Mutating a Minibinder Against a Terribacillus Protein

The target was an immunoglobulin-like domain-containing protein from Terribacillus.

Target sequence: MKKRGLTLCLVMMLTGCNQQVEHLEPSTYENKILEMDQSTGITLVAEDVTITMEEDEIVYKIRNNTDKQIGVGREYVIEKKVNGEWMQVPFKKNIGFLADAQILFPHSEGRFTASFDVLDYNISEGEYRLIKPYGAIILYATFNVIR

Starting 77-residue binder: MKYVRVRRVKDKDGNTVYVTFIYDEDTNVLTVRIAPDPPPESEIPPGAEELPPELEDVDLDEIDKLLNPKSPDDVFR

This is the structural model for those sequences.
């Protein structure tokens, strides 16, 4: 038996066995979320706080509990909690959101969908949050992905 | 059911713009787009009804601010 197979396996094993820490960038929203006043009359919740890895989207609802119309853009951010820290889930290159306003009437609730197909990331088991900037405040909701 | 209206208006600077309103009853969301050109037919939901006038009573100045925010650096100089 020749030792060539062992040397080849070691090279391939070292290349394939390289344990990679996820190379996500830290959240840019965490400090603002921690510092902001959460009492605004506007809430964001995930429709299901737990989804499976087979799902390719998260459905969320925004409730306008104010006497005024509110508007949000289409933009959202997904973050994943990794080793106790919130990390950005990247978008695919050349992804843009339509530049329109989504209006919720006073004392009403709107239903929205955030697709994972625009993310440059395979959604795996873990704790995530959806982030929706709204003027000076950040709307967000945490959800879990399970097997 | 979806409802649509397209309006041709003047902005604050006197430029002609097109405001497209799309209301989706299933989501309860009114989508408003402001653009220099009319929406292409592909952006109009097929089979949409005409938007009732009361649903287009929105604050276009607030919508414009949402779509065109000032730079944070300009605000905090």
């Amino acid at each position: 038996m020749k030792k060539r197979g062992l040397t080849l396996c070691l090279v391939m094993m070292l290349t394939g066995c390289n344990q990679q820490v996820e190379h996500l960038e830290p959240s840019t929203y965490e400090n603002k979320i921690l510092e902001m006043d959460q009492s605004t009359g506007i809430t964001l919740v995930a429709e299901d706080v737990t989804i499976t890895m087979e799902e390719d989207e998260i459905v969320y609802k925004i409730r306008n509990n104010t006497d005024k119309q509110i508007g949000v853009g289409r933009e959202y951010v997904i973050e994943k909690k990794v080793n106790g820290e919130w990390m950005q889930v990247p978008f695919k290159k050349n992804i843009g959101f339509l530049a329109d306003a989504q209006i919720l009437f006073p004392h009403s609730e709107g239903r929205f969908t955030a697709s994972f197909d625009v993310l440059d990331y395979n959604i795996s088991e873990g704790e995530y949050r959806l982030i929706k900037p709204y003027g000076a405040i950040i709307l967000y909701a945490t959800f879990n992905v399970i097997r | 059911m979806k409802y649509v209206r397209v309006r041709r208006v003047k902005d604050k600077d006197g430029n002609t713009v097109y405001v497209t309103f799309i209301y989706d009853e299933d989501t309860n969301v009114l989508t408003v787009r402001i653009a220099p050109d009319p929406p292409p037919e592909s952006e109009i939901p097929p089979g949409a009804e005409e938007l009732p006038p009361e649903l287009e009573d929105v604050d276009l100045d607030e919508i414009d601010k949402l779509l065109n925010p000032k730079s944070p650096d300009d605000v905090f100089r």

All structures and effects described here were predicted, and none rests on a binding measurement.

For the first mutant, K10R/P53E/E54P, predicted binding was far lower than for the starting design, its parent. None of these positions touched the target steadily before or after. Yet the binder shifted, losing the hydrogen bonds from its Thr27 and Asn28 to target Arg111 and Glu109. Moving a proline may have reshaped a binder loop, but the contacts did not establish a cause.

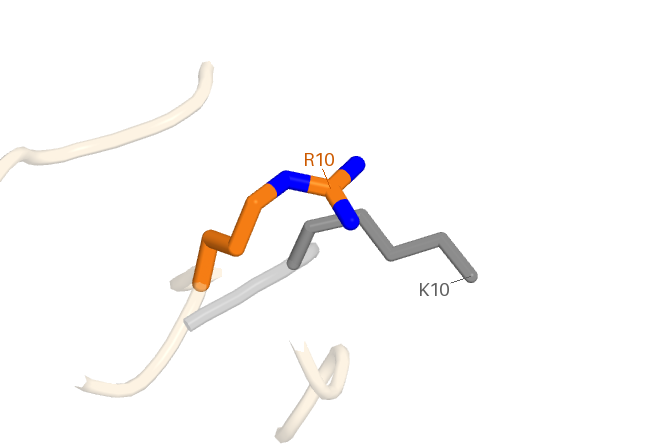
K10R, with the old binder laid onto the new pose, old side chain gray and new orange; target residues, blue elsewhere, are too distant to appear. Each close-up shows one of several predicted models, with close polar atoms joined by dashes; a bond that most other predictions lack is treated as absent in the text.

The E49K/L66I mutant showed essentially unchanged binding in the prediction, so the parent was kept. Binder position 49, in a loop, made no steady contact with either charge. In the helix, Ile66 retained leucine's contacts with target Gly71 and Ala101 but lost Val72, suggesting that this patch tolerated either aliphatic shape.

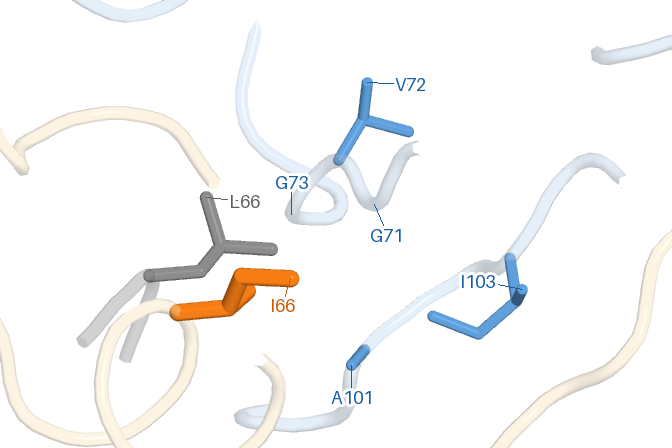
L66I with target Gly71, Val72 and Ala101.

Adding L30M, T31V and L67A was expected to make binding far weaker, and no reliable binding arrangement emerged. In the parent, Leu30 of the third strand had hydrogen-bonded to target Ile103, backbone to backbone, while its side chain lay against Ile103 and Phe105. Binder Thr31 had touched target Asp100, and binder Leu67 both Asp100 and Ala101. Flexible methionine may have fitted the hydrophobic patch less well, though its effect could not be separated from the others.

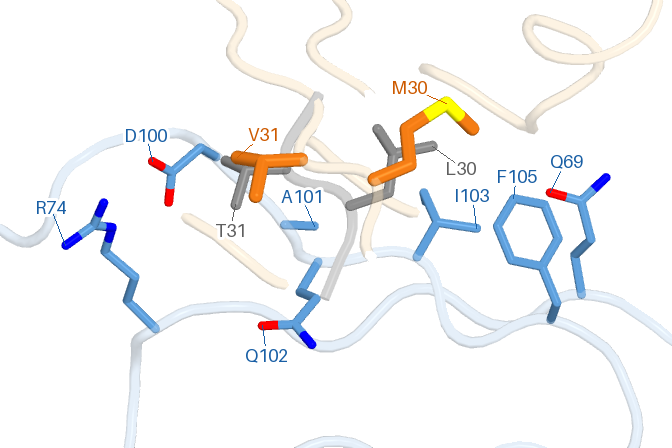
L30M and T31V with target Asp100, Ile103 and Phe105.

The L30Y/D57N/L67I mutant was predicted to be strongly affinity-reducing. Binder Tyr30 kept leucine's contacts and Ile67 additionally reached target Ala99, but Asn57 lost the backbone hydrogen bond that Asp57 had made to target Gln69. The binder also shifted, breaking its bonds to target Glu109 and Arg111. The bulkier ring at position 30 may have displaced the strand.

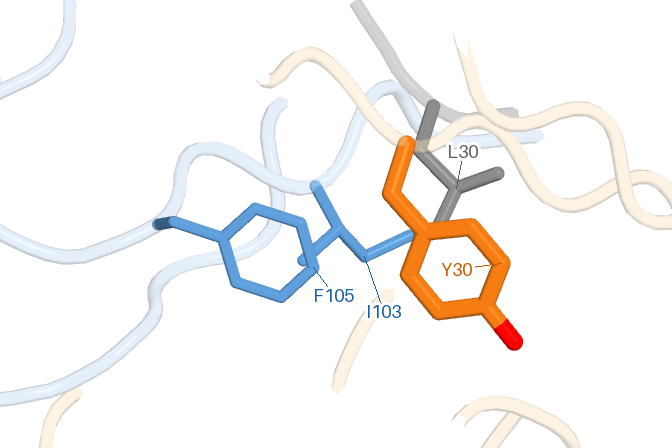
L30Y with target Ile103 and Phe105.

Against the parent, L30N/V58A was predicted to give a far poorer binder, which could not be placed with confidence. Asparagine put a polar amide where binder Leu30 had met target Ile103 and Phe105, and alanine shortened the loop side chain that had touched target Gln69. Burying an amide against hydrocarbon is costly, making L30N a plausible cause.

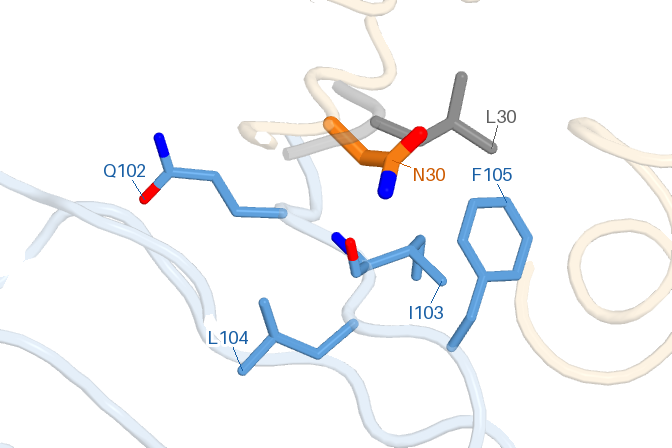
L30N, laid onto the parent's pose, with target Ile103 and Phe105.

The computed consequence of T27I/V29K/L67R was greatly weakened binding. Binder Val29 had nestled against target Gln102, Gly110 and Phe112, whereas Lys29 kept only Gln102. Binder Ile27 lost threonine's hold on target Arg111, Arg67 merely grazed target Ala99, and the pose moved. Long, charged side chains probably suited these sites less well than the nonpolar ones they replaced.

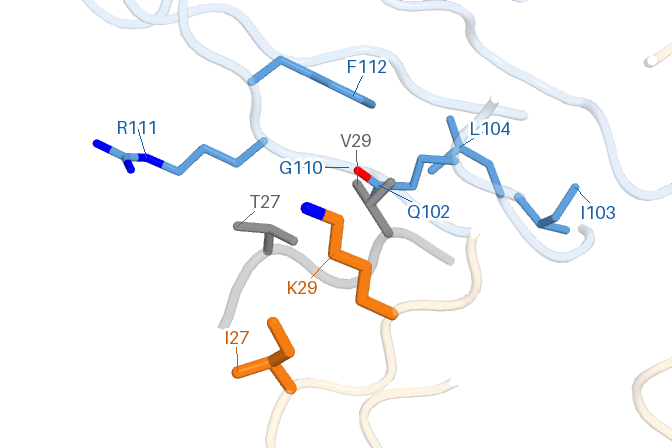
V29K and T27I with target Gln102, Gly110, Arg111 and Phe112.

For L55M/I63V/L66I, predicted binding was higher, and this mutant became the parent. Binder Met55 preserved the loop's contact with target Phe105. In the helix, Val63 kept target Ala101 but gave up Ile103, while Ile66 kept Gly71 and Ala101 but gave up Val72. Elsewhere, binder Leu67 reached target Ala99 and binder Phe76 reached target Pro133. The helix may have settled more comfortably with these side chains, although no single mutation could be credited.

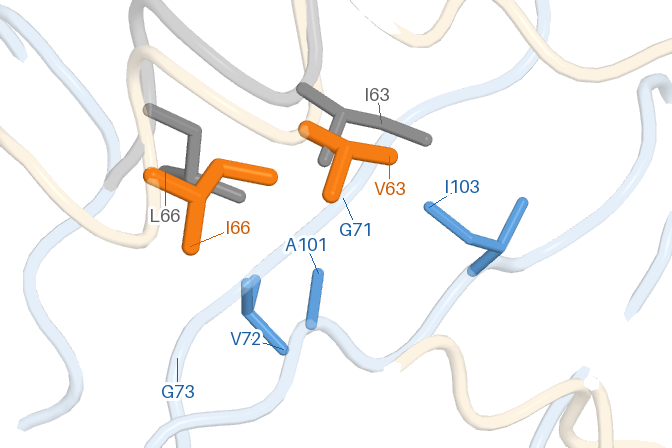
L66I and I63V with target Gly71, Val72, Ala101 and Ile103.

The E49K/L67A mutant showed better predicted binding and was carried forward. Binder Lys49 again had no steady partner. Ala67 lost leucine's contact with target Ala101 but stayed against Ala99 and Asp100, while binder Arg33 and Ile66 regained target Asp100 and Val72, respectively. A small side chain may have let the helix sit closer. The result also suggested that L67A alone did not account for the earlier loss with L30M and T31V.

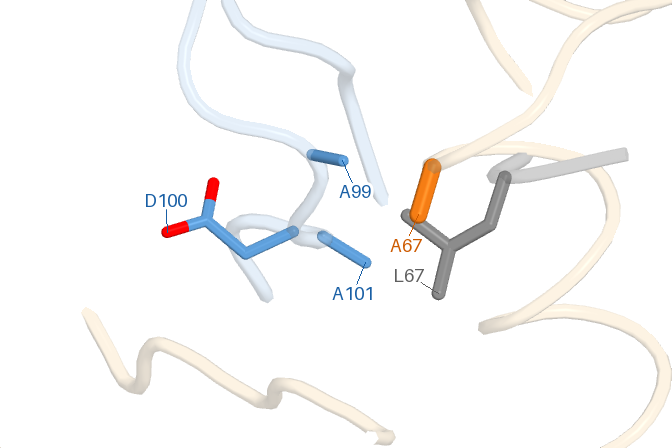
L67A with target Ala99, Asp100 and Ala101.

Adding V32W and D57Q was expected to weaken binding severely, and modelling found no dependable complex. Binder Val32 had paired its backbone with target Ala101, and binder Asp57 had bonded through the backbone to target Gln69. Valine favors strands and takes little room, so a large indole here could have obstructed the pairing.

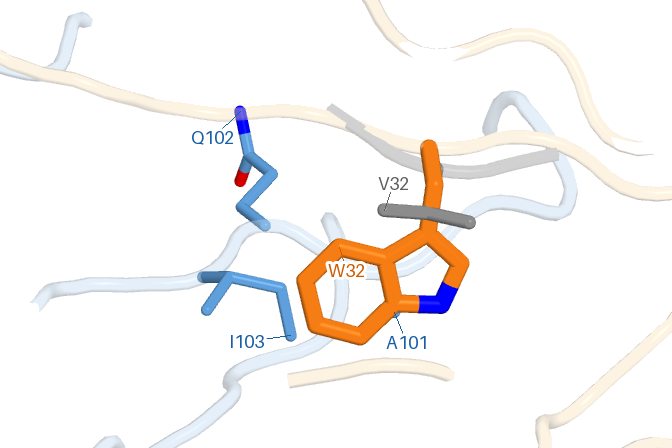
V32W, laid onto the parent's pose, with target Ala101, Gln102 and Ile103.

In the prediction, V32F/R33E/I66F was sharply affinity-reducing, again leaving the binder's position uncertain. Aromatic rings replaced binder Val32, beside target Ala101, and binder Ile66, against target Gly71, Val72 and Ala101. Glutamate replaced the arginine that had lain against target Asp100. Crowding and charge repulsion were both reasonable explanations.

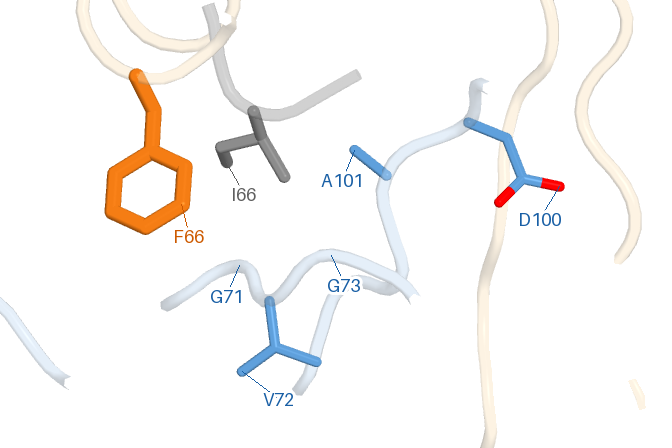
I66F, laid onto the parent's pose, with target Gly71, Val72 and Ala101.

Compared with the parent, D57L/F76Y was predicted to leave a much poorer binder. Its Leu57 only brushed target Gln69, without the backbone hydrogen bond. Binder Phe76 had rested against target Val72, Pro133 and Tyr134, but Tyr76 found no steady contact, perhaps because its hydroxyl suited that largely nonpolar patch poorly. The pose shifted, also separating binder Tyr23 from target Phe105.

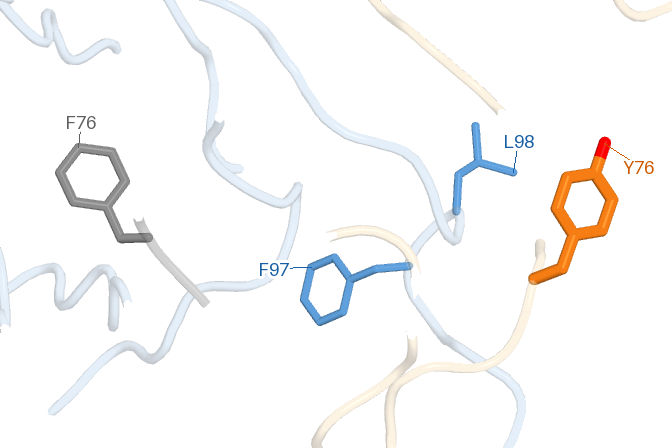
F76Y, with the old binder laid onto the new pose, near target Phe97 and Leu98.

The predicted consequence of D57Q/R77M was roughly preserved binding, and the parent stayed. Binder Gln57 maintained the backbone bond to target Gln69, which pointed to V32W as the likelier liability in the earlier pair. Terminal Met77 lost arginine's backbone bond to target Gly71 and only skimmed the surface, suggesting that this bond was dispensable.

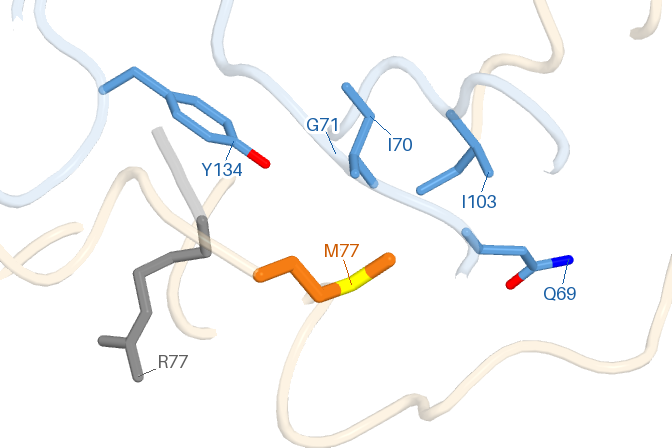
R77M with target Gln69, Ile70, Gly71 and Tyr134.

For K70E/R77Q, computed binding was higher, and this mutant became the parent. Binder position 70 had no steady contact before or after, and Gln77 gave up the bond to target Gly71. Binder Ile66 and Phe76 also lost target Val72 and Tyr134, respectively. Both mutations removed positive charge, which may have mattered, but the contacts did not explain the gain.

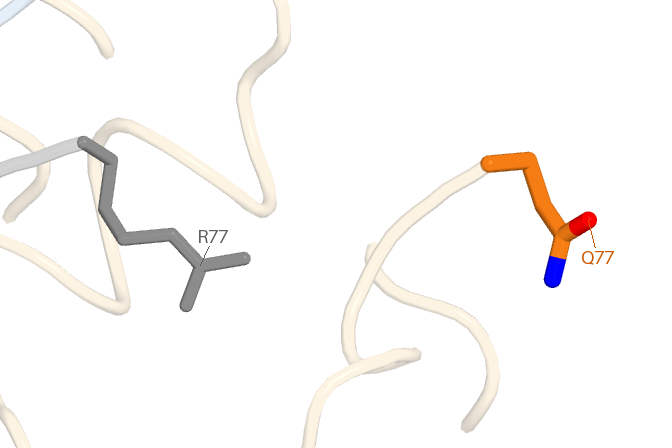
R77Q, with the old binder laid onto the new pose and no target residue near enough to draw.

The Y23F/V58A mutant showed poorer predicted binding. In the binder's second strand, Phe23 met target Phe105 as tyrosine had, and position 58 touched target Gln69 only lightly with either residue. The lost hydroxyl or the smaller loop side chain may have reduced support within the binder, since the contacts offered no clear reason.

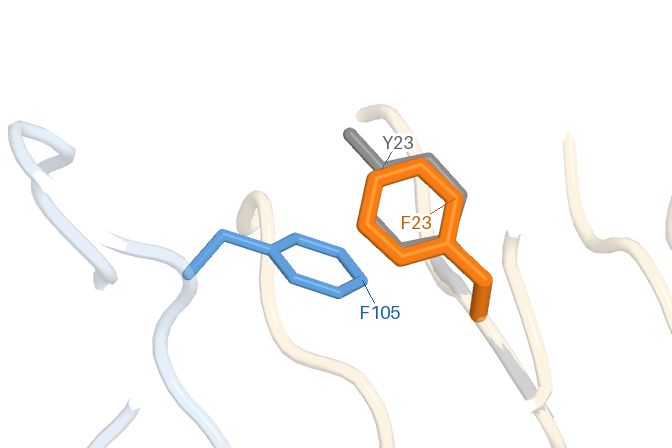
Y23F with target Phe105.

Adding V32I, R33D and V58E was expected to make binding far weaker, with no trustworthy placement of the binder. The mutations enlarged binder Val32 beside target Ala101, exchanged the arginine next to target Asp100 for an acid, and charged the loop near target Gln69. As with R33E, repulsion from Asp100 was plausible, but both charge reversals came with a larger residue 32, so the effects remained entangled.

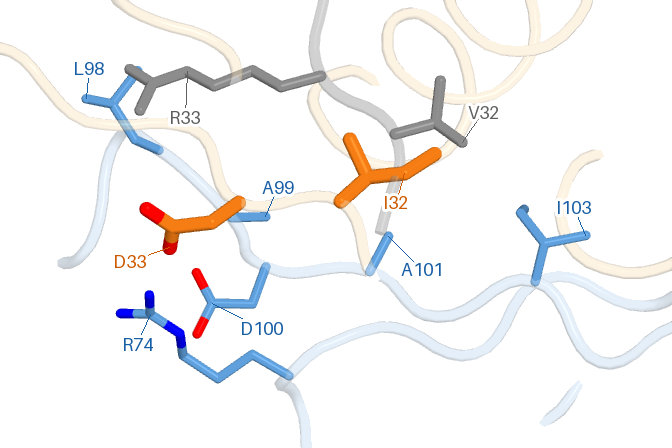
V32I and R33D with target Asp100, Ala101 and Ile103.

The N28L/L30A mutant was modelled as strongly affinity-reducing. Binder Leu28 lost asparagine's hydrogen bond to the backbone of target Glu109. Ala30 kept its backbone bond to target Ile103 but no longer covered Ile103 and Phe105 with its side chain. The pose shifted, and binder Met55, Val63 and Ala67 lost contacts too, suggesting that backbone pairing needed side-chain support.

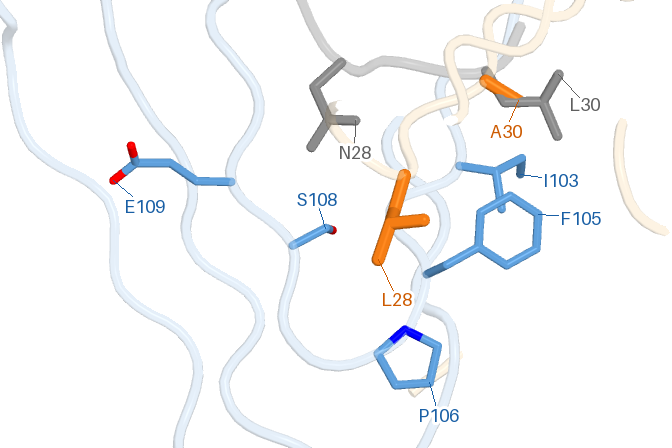
L30A and N28L with target Ile103, Phe105 and Glu109.

Against the parent, Y23S/V58D was predicted to give a far poorer binder, with no credible bound arrangement. Serine removed the binder ring that had met target Phe105, and aspartate put charge in place of valine near target Gln69. Either the lost aromatic contact or a disturbed loop could have been responsible.

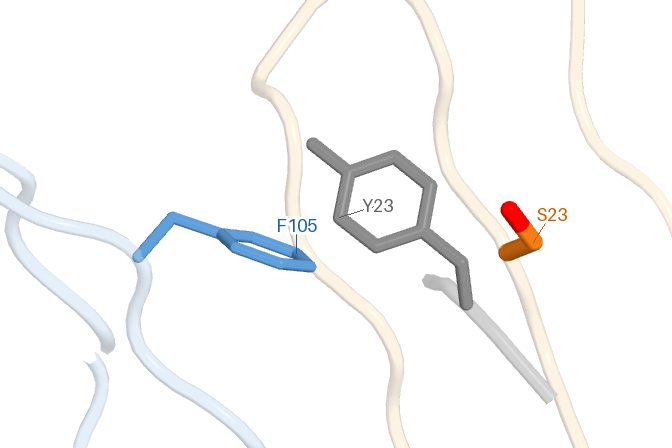
Y23S with target Phe105.

The best design overall was therefore the K70E/R77Q mutant, which also carried E49K, L55M, I63V, I66 from L66I, and L67A. It was predicted to bind far better than the starting design, through a confidently modelled interface.

Final sequence: MKYVRVRRVKDKDGNTVYVTFIYDEDTNVLTVRIAPDPPPESEIPPGAKELPPEMEDVDLDEVDKIANPESPDDVFQ

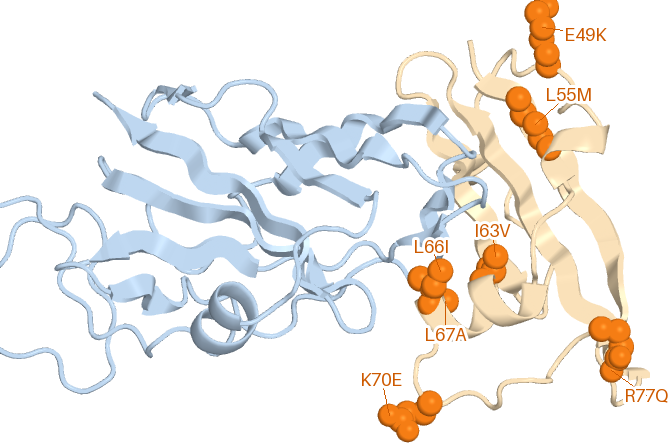
The final complex, target pale blue and binder pale orange, with side chains that differ from the start as orange spheres.

The predictions favored a binder whose Leu30 and Val32 paired backbones with target Ile103 and Ala101, with Thr27 and Asn28 bonding to target Arg111 and Glu109. Around that strand, they favored binder Leu30, Tyr23 and Met55 covering target Phe105, compact Val29 against target Phe112, and Thr31 and Arg33 beside target Asp100. Modest nonpolar helix residues, Val63, Ile66 and Ala67, suited target Gly71 and Ala99 to Ala101, while aspartate or glutamine at binder position 57 preserved the bond to target Gln69.

The predictions disfavored mutants that replaced binder Leu30 or Tyr23, enlarged residues 32 or 66, placed an acid at 33, or introduced charge at 29, 58 or 67. Because the mutations always came in combination, these were tendencies rather than isolated effects.